The target is a bacterial HPr family phosphocarrier protein.

Target sequence: MPRARVTIQRGAGLHARPAAEFVKLANRFTASTKVRLNGRQADAKSILGILGLGANGGAEVELEVEGEDAEPALAALRDFLETPTE

Starting nanobody, numbered sequentially along the chain: EVQLQASGGGLVQAGGSLRLSCAASGRTSDIYRMAWFRQAPGKEREFVTAIMTVVGLTSYTDSVKGRFTISRDNAKNTVYLEMNSLKPEDTAVYYCATPDPTKPSRRRSPEGYAYWGQGTQVTVSS

Modelled complex:
Amino acid sequence: MPRARVTIQRGAGLHARPAAEFVKLANRFTASTKVRLNGRQADAKSILGILGLGANGGAEVELEVEGEDAEPALAALRDFLETPTE
Amino acid sequence: EVQLQASGGGLVQAGGSLRLSCAASGRTSDIYRMAWFRQAPGKEREFVTAIMTVVGLTSYTDSVKGRFTISRDNAKNTVYLEMNSLKPEDTAVYYCATPDPTKPSRRRSPEGYAYWGQGTQVTVSS
């Protein structure tokens, strides 16, 4: 099962519009993705779950992906989180 | 597995404009980022711009910000590079590229890209 630790390079973290974009990206894939931060976790396809993580820019999250398309899913989600705004 | 075809290069005067296209075929469902690199004579390939193809997020090298615009057409699996206010230092062969989704890929490093189009020459005369 693909896993990665990712430092969020987006200044707004996973709040508001970045959270919505992350969830949209996760929903492109059939694989399921859990996002973990400080002992909490959320389903990457759940906007409420992702917003509830309170992930700020610079936070380190763990992505864990499971399914037939898990590798492209992990690659895309990691790329999104590591892409700095500005 | 993924085939890329770059086109649209040519000769223009400084200050002119060109539009490049990069069409993808094959396993296009694996594509999550498309990028343009360029290589001037005697230089290494350098990052120009990229777009995250699902969400439309873009990034640019500093020397092209405000002059170049990357965009994509979801239905055609094609990205475009609109180049305005061209300068002689923009002269290069332009390559489009996509990563292998099964491997780590850094957006700005050529080593992170597995599939490359044939280059298209852009020449800007003064």

All structures and binding effects described here come from computation rather than measurement.

The first mutant, Y32L, is expected to reduce affinity sharply. In the starting design, which serves as the baseline, Tyr32 in the nanobody's CDR1 lies against a target helix at Ala75, Ala76 and Asp79. With leucine there, the complex cannot be modelled reliably. Small alanines leave a shallow surface, which a branched leucine may cover less well than a flat ring.

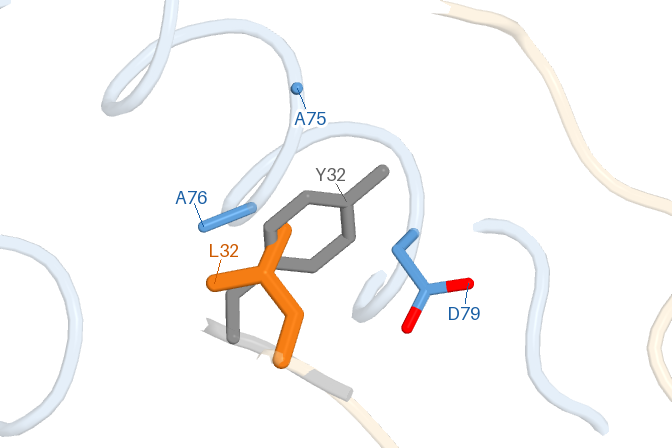
Y32L beside the target's Ala75, Ala76 and Asp79, with the old side chain in gray, the new one in orange and target residues in blue. Throughout, dashed lines are the polar contacts of just the one model drawn; some don't hold up in repeat predictions, and the text doesn't count them.

L57F, in CDR2, is expected to lower affinity. Leu57 rests on the target's Thr83, just past the end of that helix. Phenylalanine is also hydrophobic but larger and more rigid, so crowding is possible, though the mutant's placement is too uncertain to tell.

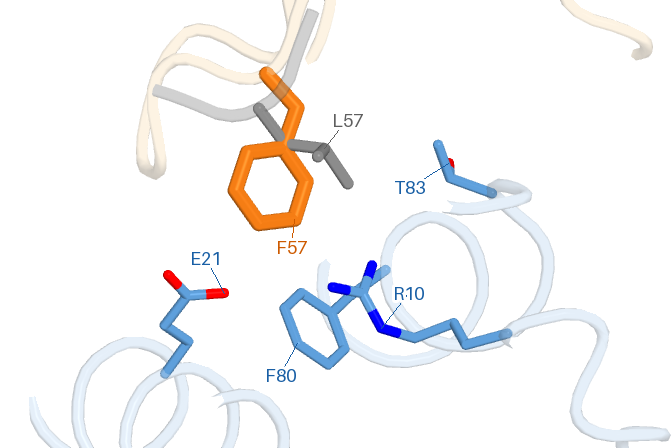
L57F with the target's Arg10, Glu21, Phe80 and Thr83.

Pairing T28F with Y32T is predicted to weaken binding. The nanobody's Thr28 only grazes the target's Arg28, while Tyr32 covers the alanine patch. This mutant adds bulk at the edge of CDR1 and removes it from an established contact. No dependable binding mode emerges, and either change could be responsible.

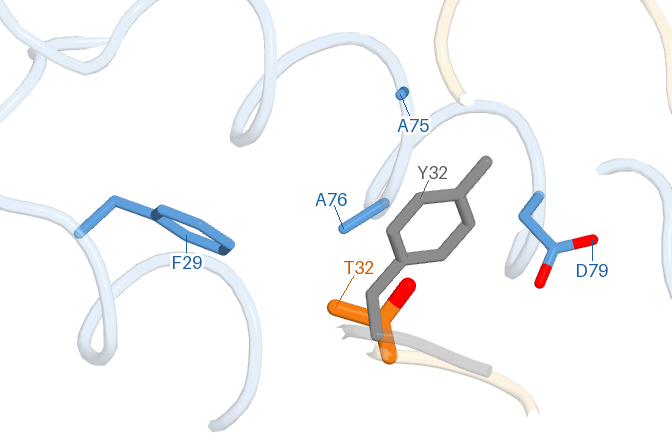
Y32T with the target's Phe29, Ala75, Ala76 and Asp79.

For D30S with R107K, the expectation is reduced affinity. In CDR1, Asp30 has no lasting contact, and serine just brushes the target's Pro72. In CDR3, Arg107 both hydrogen-bonds to and packs against the target's Thr83, whereas lysine keeps only the bond. The nanobody's Leu57 also shifts from Thr83 to Phe80. Looser packing around Thr83 may contribute, but the two mutations cannot be separated here.

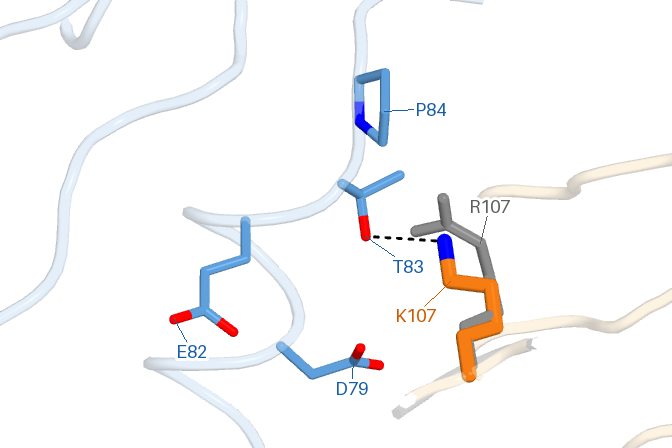
R107K with the target's Asp79, Glu82, Thr83 and Pro84.

S29D with R107Y brings a large drop in predicted affinity, and the complex has no trustworthy model. Ser29 in CDR1 had only a glancing contact with the target's Arg28. Tyrosine at 107 removes a positive charge near the target's Asp79 and Glu82, and both mutations make the nanobody more negative, which plausibly suits this acidic stretch poorly.

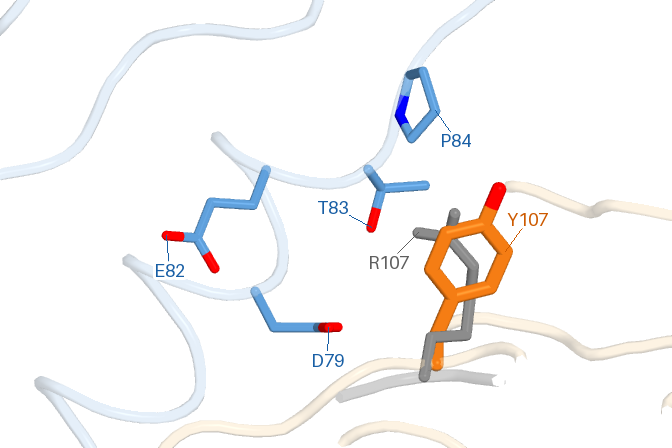
R107Y with the target's Asp79, Glu82, Thr83 and Pro84.

Y32E together with R107L is also expected to reduce affinity greatly. Glutamate puts a negative charge where Tyr32 met the target's Asp79, and leucine's side chain cannot supply Arg107's hydrogen bond to Thr83. Repulsion and lost bonding are reasonable suspects, although the new contacts cannot be established.

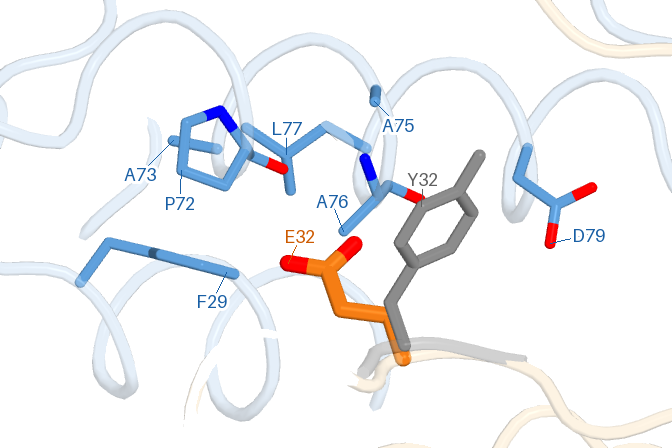
Y32E laid onto the earlier design's pose, with the target's Phe29, Pro72, Ala73, Ala75, Ala76, Leu77 and Asp79.

With V54I and P101A, expected affinity stays about the same. In CDR2, isoleucine keeps Val54's contacts with the target's Leu25 and Arg28 and extends to Phe29. In CDR3, alanine gives up Pro101's packing on Pro72 and only skims Glu71 and Ala75. Elsewhere, the nanobody's Val55 moves from Glu21 to Leu25, Leu57 reaches Phe80, and Arg107 forms a salt bridge with Asp79. Gains and losses may cancel, and the baseline stays.

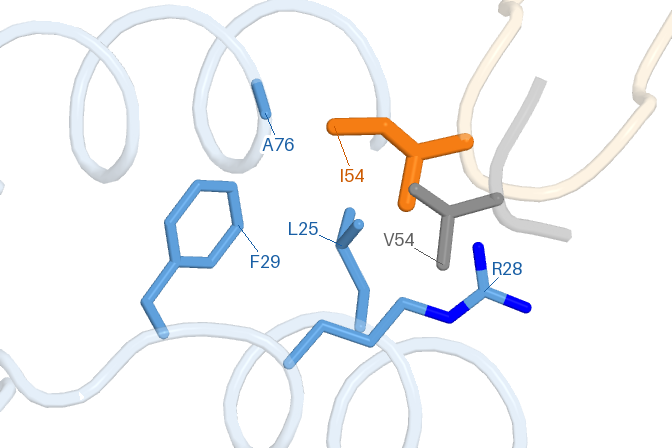
V54I with the target's Leu25, Arg28, Phe29 and Ala76.

V54Q with V55H likewise leaves predicted affinity essentially unchanged. Gln54 trades valine's packing on the target's Leu25 and Arg28 for a backbone hydrogen bond with Arg28 and contact with Phe29. His55 keeps valine's contact with Phe80 but exchanges Glu21 for Leu25. This part of CDR2 seems to tolerate larger, more polar side chains without benefiting, and neither is kept.

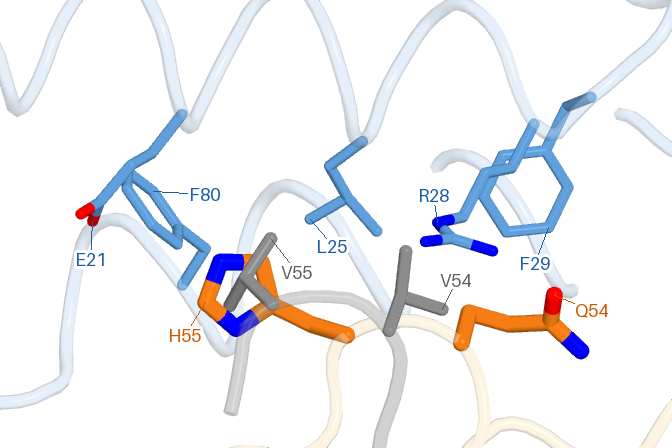
V54Q and V55H with the target's Glu21, Leu25, Arg28, Phe29 and Phe80.

Much weaker binding is expected from Y32I with R107L. The mutant replaces both the ring over the alanine patch and the hydrogen-bond donor at Thr83, and its docking is unresolved. Because isoleucine is uncharged, repulsion from position 32 cannot be the whole story for the mutants carrying Leu107.

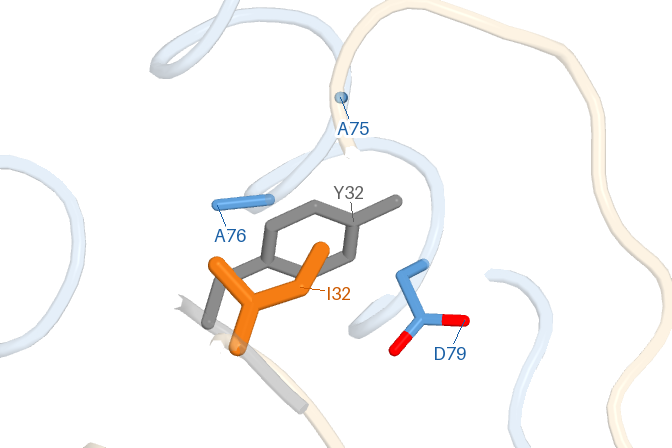
Y32I with the target's Ala75, Ala76 and Asp79.

R107K on its own is expected to have little effect on affinity. Lysine retains the positive charge and the hydrogen bond to the target's Thr83, which apparently suffices even without arginine's packing. It is not adopted, but the result suggests that D30S, alone or in combination, lay behind the pair's earlier decline.

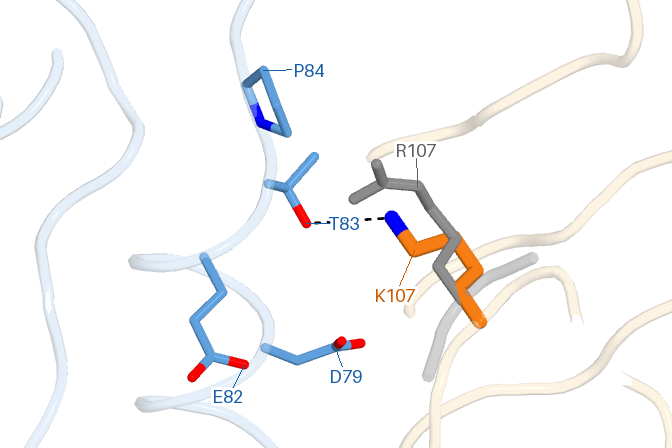
R107K with the target's Asp79, Glu82, Thr83 and Pro84.

T102F is expected to reduce affinity. Thr102 in CDR3 sits against the target's Glu71, and a large nonpolar ring may be an awkward neighbour for that charged side chain. The mutant gives no clear binding geometry to check this against.

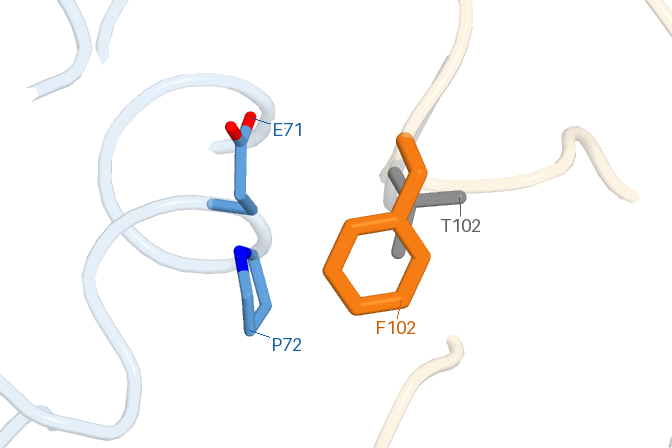
T102F with the target's Glu71 and Pro72.

D30S with V55L is expected to enhance affinity, and this mutant becomes the baseline. Ser30 again just brushes the target's Pro72. Val55 lay on Glu21 and Phe80, while the longer leucine settles on Lys24 and Leu25, where it can meet a hydrophobic side chain and the nonpolar stem of a lysine. The nanobody's Val54 gains a backbone hydrogen bond with Arg28, Leu57 moves from Thr83 to Phe80, and Pro101 loses its packing on Pro72. Since D30S did not help earlier, Leu55 is the likelier contributor, but it has not been tested alone.

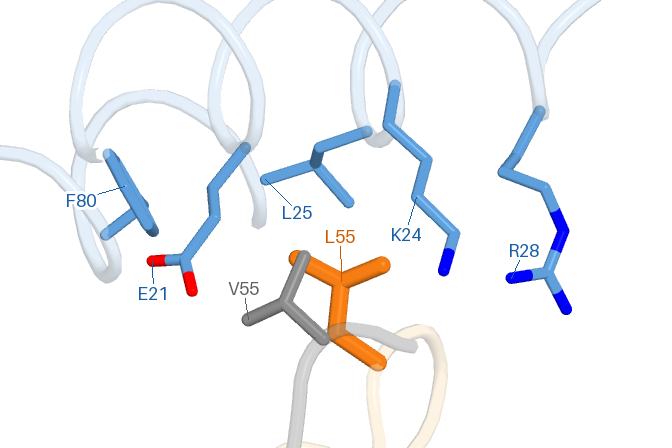
V55L with the target's Glu21, Lys24, Leu25, Arg28 and Phe80.

Against this new baseline, P104G lowers expected affinity. Pro104 in CDR3 has no steady partner, and glycine makes only faint contact with the target's Arg78. Glycine frees a backbone that proline restrains, so the loop may become more mobile with little gained in return.

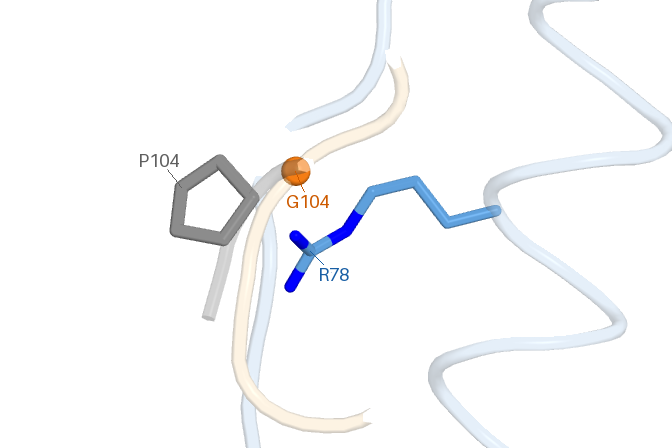
P104G with the target's Arg78.

R108N is predicted to bind more weakly too. Neither side chain at this CDR3 position holds a consistent contact. The nanobody's Arg107 switches its hydrogen bond from the target's Thr83 to the backbone of Glu82, while Arg33 gains one to Thr83. These shifts do not clearly explain the result, though losing positive charge near an acidic surface could matter.

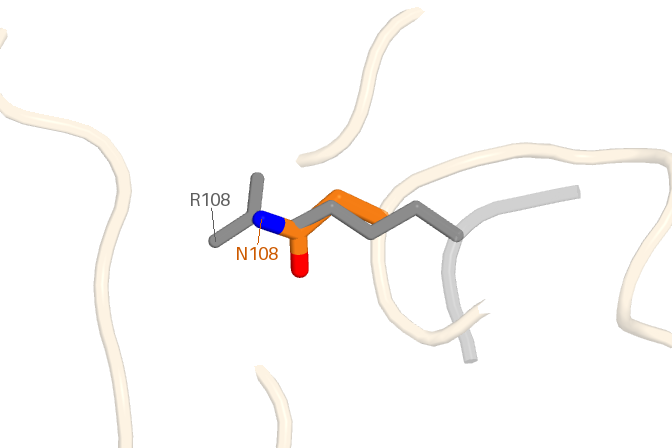
R108N, with no target residue close enough to be drawn.

Combining Y32P with R107K is expected to enhance affinity, and both mutations join the baseline. Of tyrosine's partners, Pro32 keeps only the target's Asp79. Where Arg107 engaged Thr83, Lys107 now lies along Asp79, Glu82 and Thr83 and forms salt bridges with both acids. The nanobody's Arg33 gains a hydrogen bond to Thr83, while Met52 loses contact with Asp79 and Leu57 with Phe80.

An aromatic ring at 32 is evidently not essential. Proline may shape CDR1 in a way the other replacements could not, letting the nanobody seat differently. R107K alone was neutral on the starting design, but this comparison cannot divide the credit.

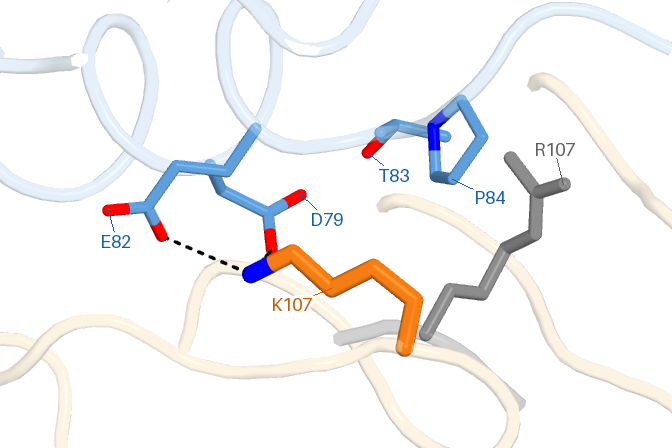
R107K with the target's Asp79, Glu82, Thr83 and Pro84, the old binder laid onto the new pose.

P104G, made on this updated baseline, is expected to enhance affinity and is carried forward. Proline and glycine both make only slight contact with the target's Arg78 and Glu82. The differences lie elsewhere: the nanobody's Ser30 packs against Pro72, Leu57 regains Phe80, and Val54 loses a contact with Phe29. The same mutation was unfavourable before Pro32 and Lys107 arrived, so flexibility may pay only once CDR3 has an anchor on the acidic residues.

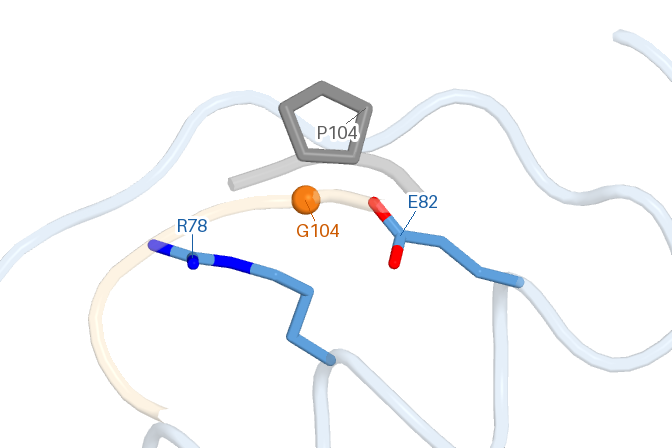
P104G with the target's Arg78 and Glu82.

L55W with P101R is expected to cut affinity severely. Leu55 fits against the target's Lys24 and Leu25, and Pro101 lightly touches Ala75 and Arg78. Tryptophan may be too bulky, and arginine may be repelled by Arg78, but with no reliable model of the complex both ideas remain conjecture. The baseline is unchanged.

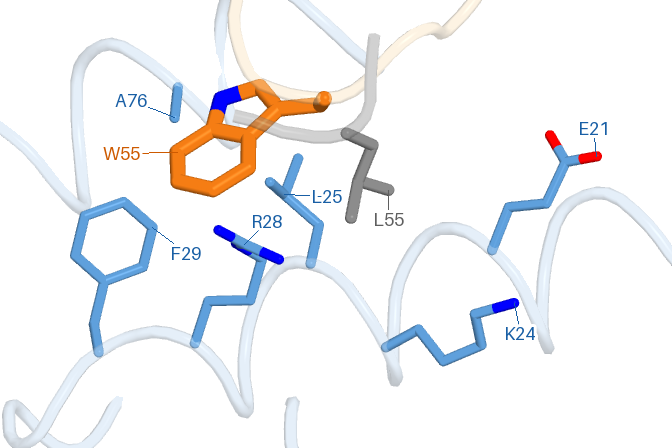
L55W with the target's Glu21, Lys24, Leu25, Arg28, Phe29 and Ala76.

The best design carries D30S, Y32P, V55L, P104G and R107K. Its interface is modelled with confidence, and its predicted affinity is far higher than that of the starting nanobody.

Final sequence: EVQLQASGGGLVQAGGSLRLSCAASGRTSSIPRMAWFRQAPGKEREFVTAIMTVLGLTSYTDSVKGRFTISRDNAKNTVYLEMNSLKPEDTAVYYCATPDPTKGSRKRSPEGYAYWGQGTQVTVSS

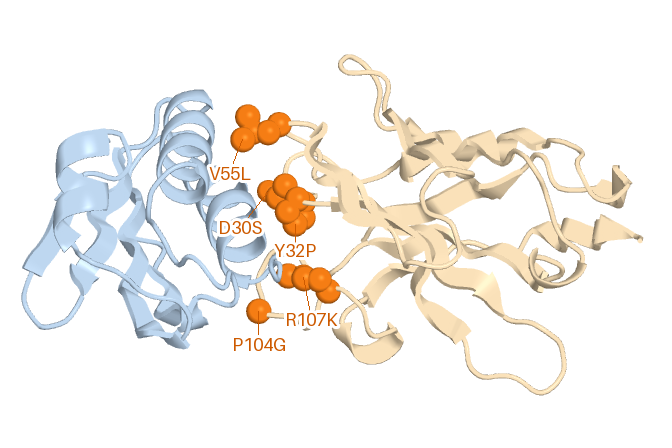
The whole final complex, with the target in pale blue, the nanobody in pale orange and the side chains that differ from the start as orange spheres.

For this target, the predictions favor positive charge facing the acidic helix and the tail beyond it. The nanobody's Arg33 pairs with Asp79 and hydrogen-bonds to Thr83, Lys107 bridges Asp79 and Glu82, and Arg108 pairs with Glu86. They also favor medium-sized hydrophobic side chains in CDR2, with Met52 on Asp79 and Phe80, Val54 on Leu25 and Arg28, Leu55 on Lys24 and Leu25, and Leu57 on Glu21 and Phe80.

Loop shape seems to matter as well. In CDR1, compact Ser30 and Pro32 fit against the target's Pro72, Ala75 and Asp79. In CDR3, Thr102 and Lys103 make backbone hydrogen bonds with Arg78, and Ser105 makes one with Glu82. Glycine between them at 104 is favored only with Pro32 and Lys107 in place.

The predictions argue against removing the positive charge at 107 or 108, against phenylalanine at 57 or 102, and against combining Trp55 with Arg101. At position 32, they favor proline alongside Lys107, or else the original tyrosine, over branched or acidic side chains.